Researcher: The binder covers a patch of strands, a neighbouring helix and nearby loops on an IS110 family transposase from Bacilli. The surface mixes hydrophobic side chains with polar and charged ones.

The target sequence is: MRAVFGIDMSKASSEVAILVNGEKVHSYTMSNDALGFARLLGDLRTVHKPEIIFEATGVYSRRLQAFLDEHGYAYTRLNPLEAKKQLDSLRVRKTDQIDAEKLAQSQFVLNRKPTFVQ

The starting minibinder, 64 residues long, is: NNYDLQEFLKGLAPRMRREARMRGSKVIAKLAKRAERMVRRMEKDIDSITPKDVQKLYGEFEAQ

Backbone model:
Amino acid sequence: MRAVFGIDMSKASSEVAILVNGEKVHSYTMSNDALGFARLLGDLRTVHKPEIIFEATGVYSRRLQAFLDEHGYAYTRLNPLEAKKQLDSLRVRKTDQIDAEKLAQSQFVLNRKPTFVQ
Amino acid sequence: NNYDLQEFLKGLAPRMRREARMRGSKVIAKLAKRAERMVRRMEKDIDSITPKDVQKLYGEFEAQ
């Protein structure tokens, strides 16, 4: 079973999309604080070896990265130009907006290896 | 393929059971039973449950 978490961290809140076999099974907005990360942890523990993809968004994504490192999760962190380039190559016709679901969907096509492993 | 969806539900249902016990929640216990029934339906017909059905169940669980 392949579960992919796309995460889009921002100043006030973050978006999470959880896909299984390329199909969304859950999505939500989480706060960038202890309560939000506790919810994310509960979801991560539901699956074995989740694949985790997020875009580097400065200070907001650094909290997520520290949390994942603390709990021993592997992840792929994309810089914004790389994320845009990869999603553009998949012929996304919507706006230039990159969201959590698109990040997760791209993993099923691109099959990136984690760039950060504990 | 829907076998991955079934495997996901098999992981989610015990999590819901544990949460129901920890919080003493009859609502979450009913959701856990619903997840277990969905797994059994998929054992008879793997295509009987869709990703949208799972999304609704999971969303209801996390709204508690």
């Amino acid at each position: 079973m392949r579960a992919v978490f796309g995460i889009d961290m921002s100043k006030a809140s973050s978006e999470v999309a959880i896909l299984v076999n390329g199909e969304k099974v859950h999505s939500y907005t989480m706060s960038n604080d202890a309560l939000g990360f506790a919810r994310l942890l509960g979801d991560l523990r539901t699956v074995h070896k989740p694949e985790i993809i997020f875009e580097a968004t400065g200070v907001y994504s650094r909290r997520l990265q520290a949390f994942l490192d603390e709990h021993g999760y592997a992840y792929t962190r994309l810089n914004p130009l790389e994320a845009k380039k990869q999603l553009d190559s998949l012929r996304v016709r919507k706006t230039d907006q990159i969201d959590a679901e698109k990040l997760a969907q791209s993993q099923f096509v691109l099959n990136r290896k984690p760039t950060f492993v504990q | 393929n829907n076998y991955d969806l079934q495997e996901f539900l098999k992981g989610l249902a015990p999590r819901m059971r544990r949460e129901a016990r920890m919080r003493g929640s009859k609502v979450i216990a009913k959701l856990a039973k619903r997840a277990e029934r969905m797994v059994r339906r998929m054992e008879k017909d793997i295509d009987s449950i869709t990703p949208k059905d799972v999304q609704k169940l999971y969303g209801e669980f996390e709204a508690q």

Modeller: The binder meets that patch with helices 1 and 3. All structures and binding effects here are computed rather than measured.

Researcher: Will the target be bound less tightly after the binder mutation R15E?

Modeller: Yes, far less tightly, by prediction. R15, on helix 1, forms a salt bridge with target D43, rests against target G42, and hydrogen-bonds to that glycine's backbone and to target T46. Glutamate yields no reliable pose, plausibly because it cannot donate those bonds and brings a negative charge toward D43. The starting design remains our template.

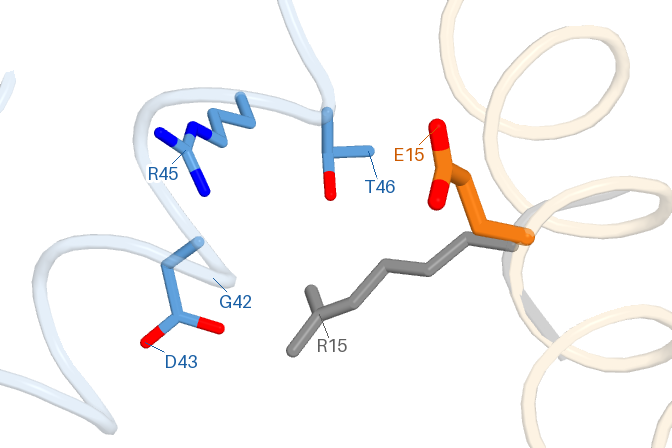
R15E laid onto the template's pose, with the old side chain gray, the new one orange, and target G42, D43 and T46 blue. In every panel, a dashed line is a polar contact in that particular model; the discussion ignores those that don't recur across predictions.

Researcher: Is the G11E variant likely to gain or lose affinity?

Modeller: It is predicted to lose a great deal. G11, on helix 1, only grazes target T46, and the variant cannot be placed with confidence. There may be too little room here for a long, charged side chain.

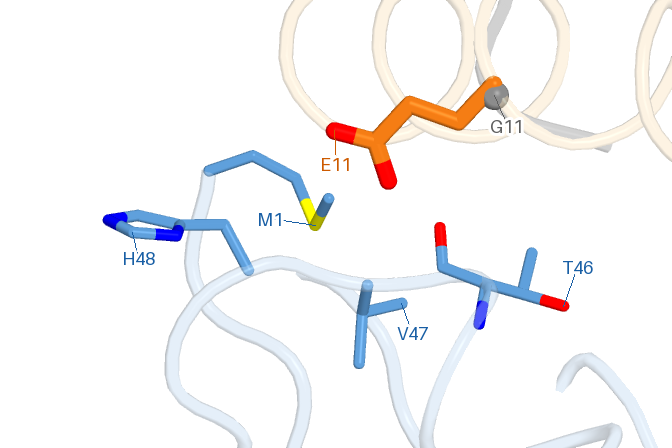
G11E laid onto the template's pose, near target M1, T46 and V47.

Researcher: True or false: P51A strengthens binding.

Modeller: True, predicted binding improves. Proline and alanine both lie against target E23 from helix 3, so the contacts don't explain the gain. P51A joins the template.

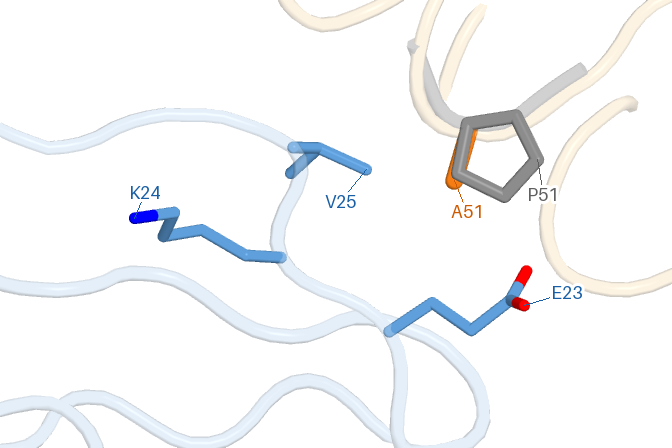
P51A beside target E23, K24 and V25.

Researcher: Weaker or stronger: the binder with R15D?

Modeller: Much weaker, as modelled. Where arginine engages target G42, D43 and T46, aspartate gives no dependable pose. Both acids fare badly despite their different lengths, suggesting that this site prefers a positive hydrogen-bond donor.

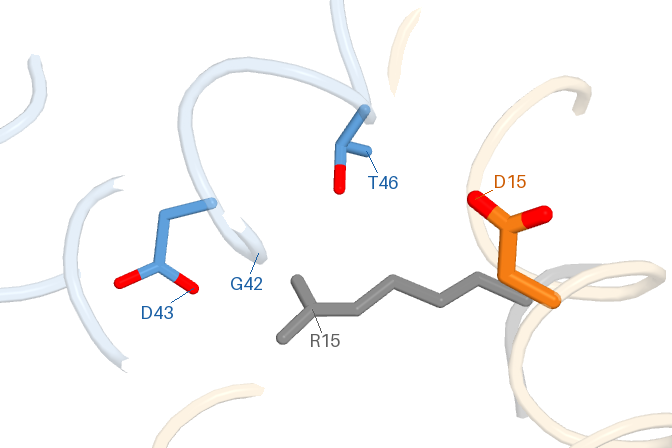
R15D laid onto the template's pose, with target G42, D43 and T46.

Researcher: Is binding preserved in the F8W variant?

Modeller: No, predicted binding is sharply reduced. F8 reaches from helix 1 into a hydrophobic cluster of target M1, V20, V25 and V47. With tryptophan, the binder's placement becomes uncertain. Its larger double ring probably overfills a space that suits phenylalanine.

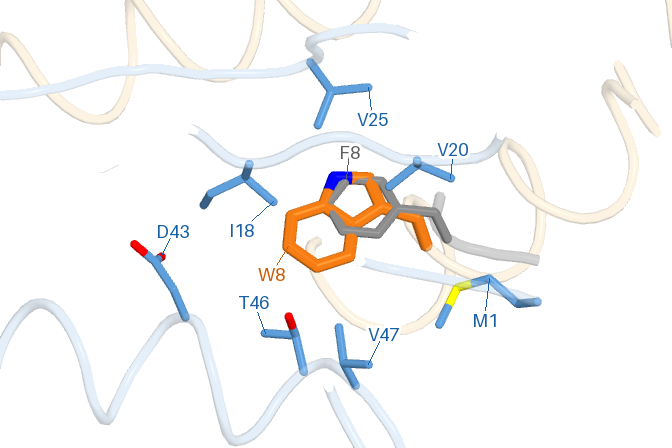
F8W among target M1, V20, V25 and V47.

Researcher: How would Y58Q change the interaction?

Modeller: It is expected to weaken it greatly. Y58, on helix 3, leans on target H26 and hydrogen-bonds to target D43. No convincing pose emerges with glutamine, which can form hydrogen bonds but lacks the ring and probably the reach to do both jobs.

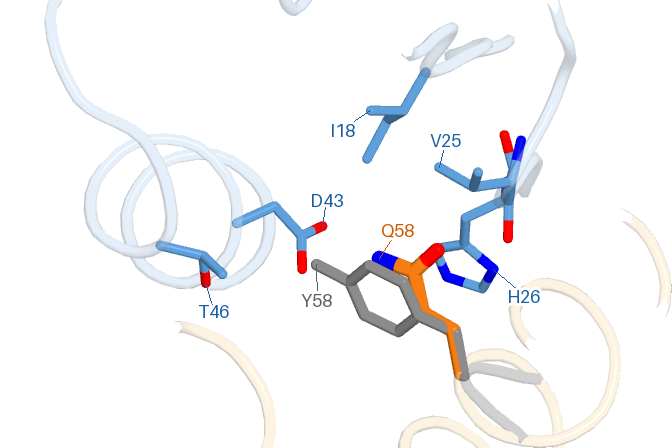
Y58Q laid onto the template's pose, near target V25, H26 and D43.

Researcher: Will the target be bound less tightly after D4A?

Modeller: No, more tightly, according to the prediction. Either residue sits against target M1 and N21 from helix 1, and the gain comes even though binder N1 loses a backbone hydrogen bond to target N21. Taking a charge away from a partly hydrophobic surface may make it easier to shed water there. The template now carries D4A and P51A.

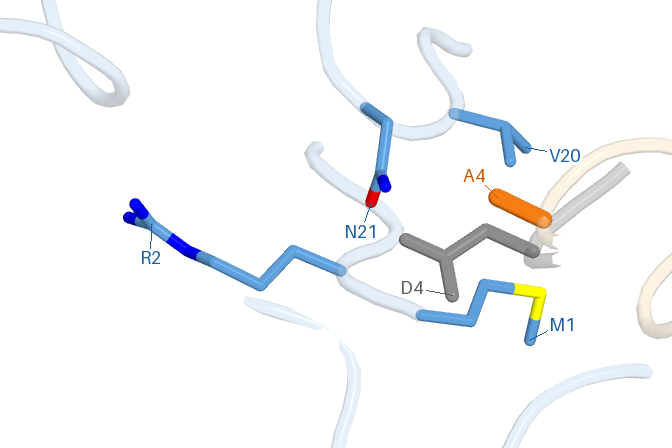
D4A beside target M1, V20 and N21.

Researcher: Assess whether L12V is likely to gain or lose affinity.

Modeller: It is expected to lose affinity. L12, on helix 1, touches target T46, and so does valine, leaving no obvious cause in the contacts. Valine is shorter and less favorable in helices, and either could matter. Leucine stays.

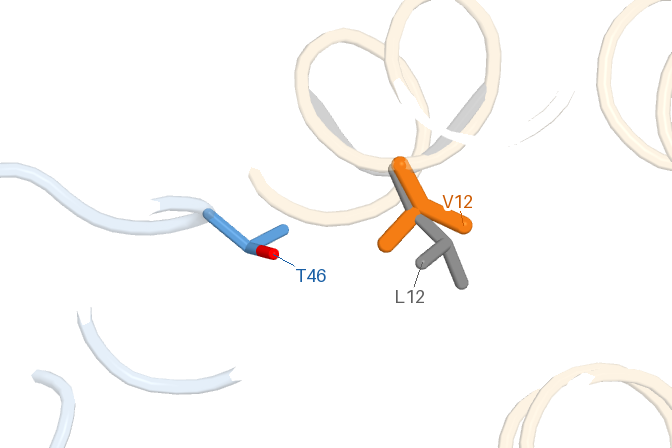
L12V next to target T46.

Researcher: True or false: E62S strengthens binding.

Modeller: True, computed binding improves. In the template, E62 on helix 3 packs against and hydrogen-bonds to target H26. It also forms a salt bridge with target R39, but lies close to the negative target D43. Serine gives up the packing and the salt bridge while hydrogen-bonding to both H26 and R39. Relief from repulsion plausibly outweighs those losses, and E62S is carried forward.

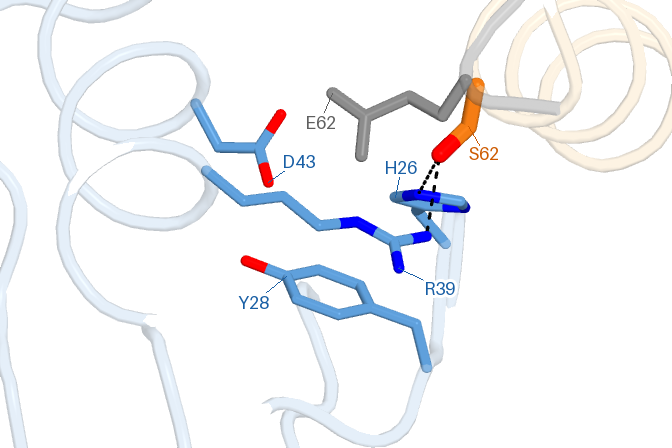
E62S with target H26, R39 and D43.

Researcher: Weaker or stronger: the binder with Y58A?

Modeller: Far weaker in the prediction. Alanine still touches target H26, but the hydrogen bond to target D43 is gone. Elsewhere, binder L12 loses its packing and binder R15 its hydrogen bond with target T46. New contacts don't compensate: R15 settles against target D43, and binder S62 gains a backbone hydrogen bond with target R39. Taken with Y58Q, this suggests that tyrosine's ring and hydroxyl help seat the whole binder.

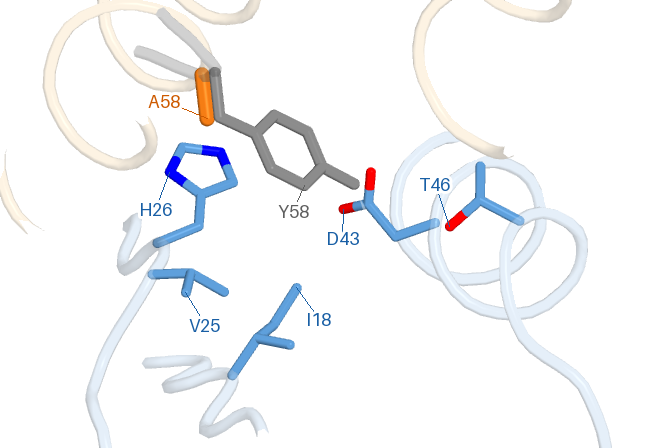
Y58A with target H26, D43 and T46.

Researcher: Is binding preserved with L5R?

Modeller: No, it is predicted to fall steeply. L5, on helix 1, only brushes target V20, E23 and V25, yet arginine leaves no trustworthy pose. Although the acidic E23 is nearby, a charge may be poorly tolerated beside the two valines, or may disturb the binder's own packing.

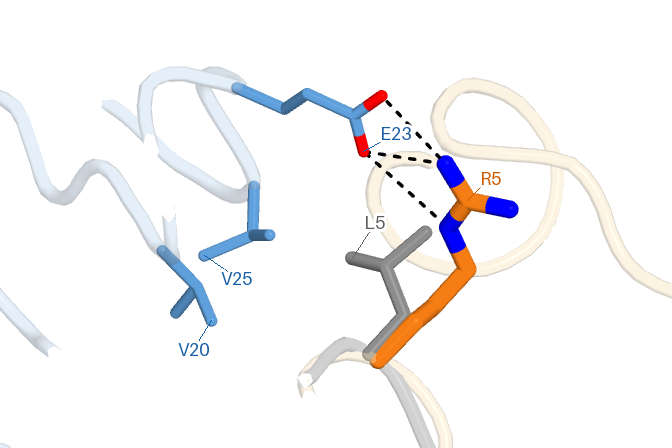
L5R near target V20, E23 and V25.

Researcher: How would V54L change the interaction?

Modeller: Modelled binding hardly changes. Both side chains meet target V25 from helix 3, and binder F8 picks up a contact with target T46 to no clear benefit. Either hydrophobic residue seems adequate, and the template keeps valine.

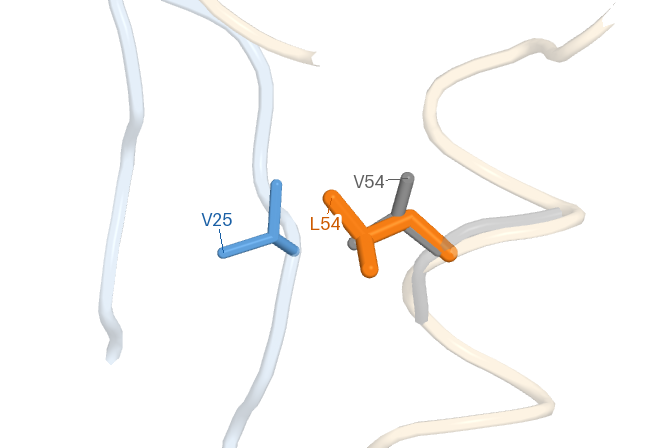
V54L beside target V25.

Researcher: Will the target be bound less tightly after E7V?

Modeller: No, about equally tightly, by prediction. Glutamate and valine each rest on target M1 from helix 1. Binder Y58 also gains a contact with target I18, without an evident advantage, so E7 stays.

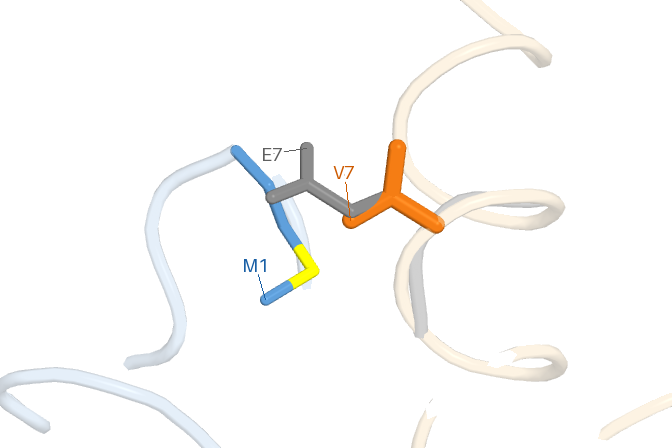
E7V next to target M1.

Researcher: Is the A4Y variant likely to gain or lose affinity?

Modeller: Likely neither; predicted affinity holds. Tyrosine keeps alanine's contacts with target M1 and N21 and adds target V20. There appears to be room for a ring but little reward for it, and the template retains alanine.

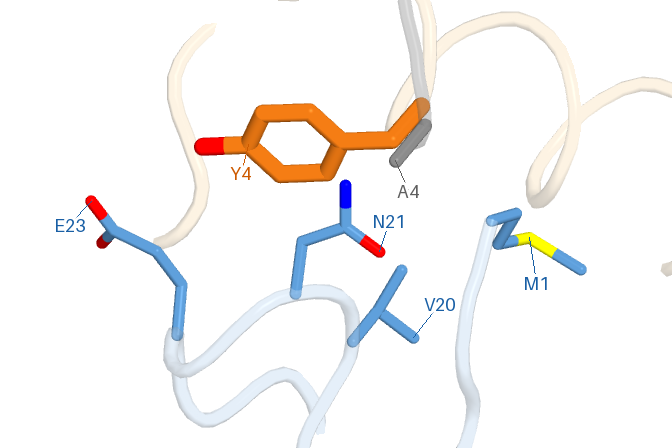
A4Y with target M1, V20 and N21.

Researcher: True or false: E7Y strengthens binding.

Modeller: False; computed binding is essentially unchanged. Tyrosine lies against target M1 as glutamate does. Acidic, branched and aromatic residues all serve similarly, so this contact seems undemanding. The template is unaltered.

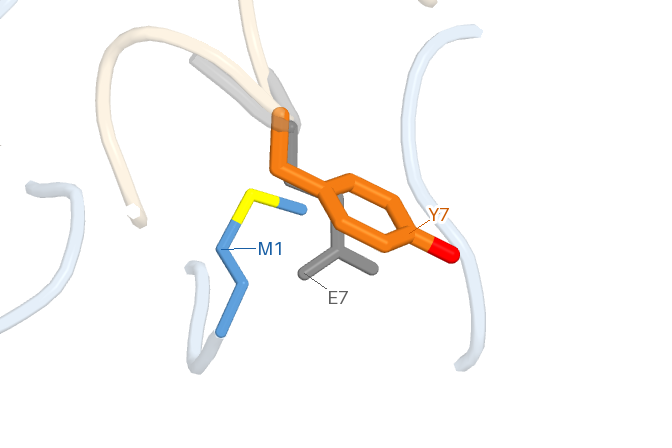
E7Y beside target M1.

Researcher: Weaker or stronger: the binder with A4G?

Modeller: Neither, as modelled. Alanine packs against target M1 and N21, whereas glycine merely skims them and target V20. Since glycine, alanine and tyrosine perform alike, the gain from D4A probably owes more to removing aspartate than to packing. Alanine stays.

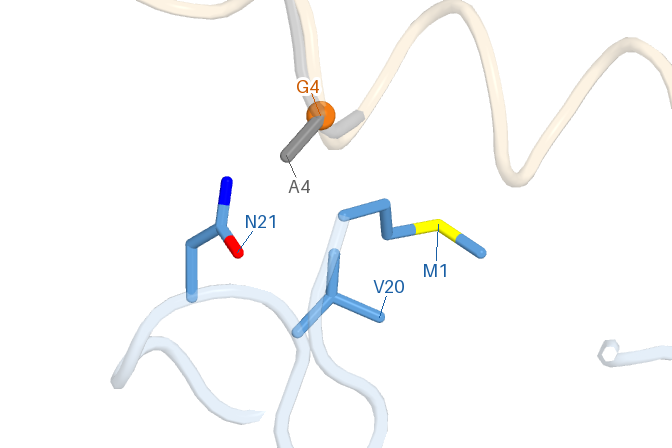
A4G near target M1, V20 and N21.

Researcher: Which design ranks best overall?

Modeller: The template carrying D4A, P51A and E62S. It is predicted to bind far better than the start, and its interface is modelled with confidence.

Its sequence is: NNYALQEFLKGLAPRMRREARMRGSKVIAKLAKRAERMVRRMEKDIDSITAKDVQKLYGEFSAQ

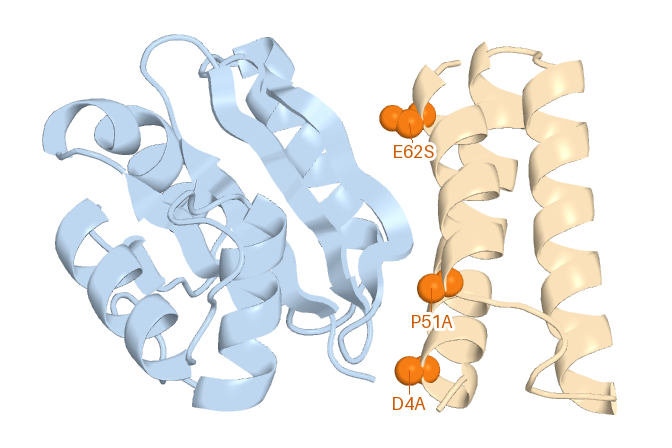
The final complex, with the target pale blue, the binder pale orange, and the side chains from D4A, P51A and E62S as orange spheres.

Researcher: What does this target want from a binder?

Modeller: The predictions favor three anchors: phenylalanine at binder position 8 for the hydrophobic cluster, arginine at 15 for target G42, D43 and T46, and tyrosine at 58 to span target H26 and D43. Around them, they prefer leucine to valine at 12, alanine to proline at 51, and serine to glutamate at 62. Position 4 does well with uncharged residues of very different sizes, 7 is permissive, and 54 accepts valine or leucine.

They disfavor acidic side chains near target D43, aspartate at binder position 4, tryptophan at 8, and glutamine or alanine at 58. They also favor keeping binder L5 and G11: both make only light contact, yet a long, charged replacement at either is predicted to be very costly.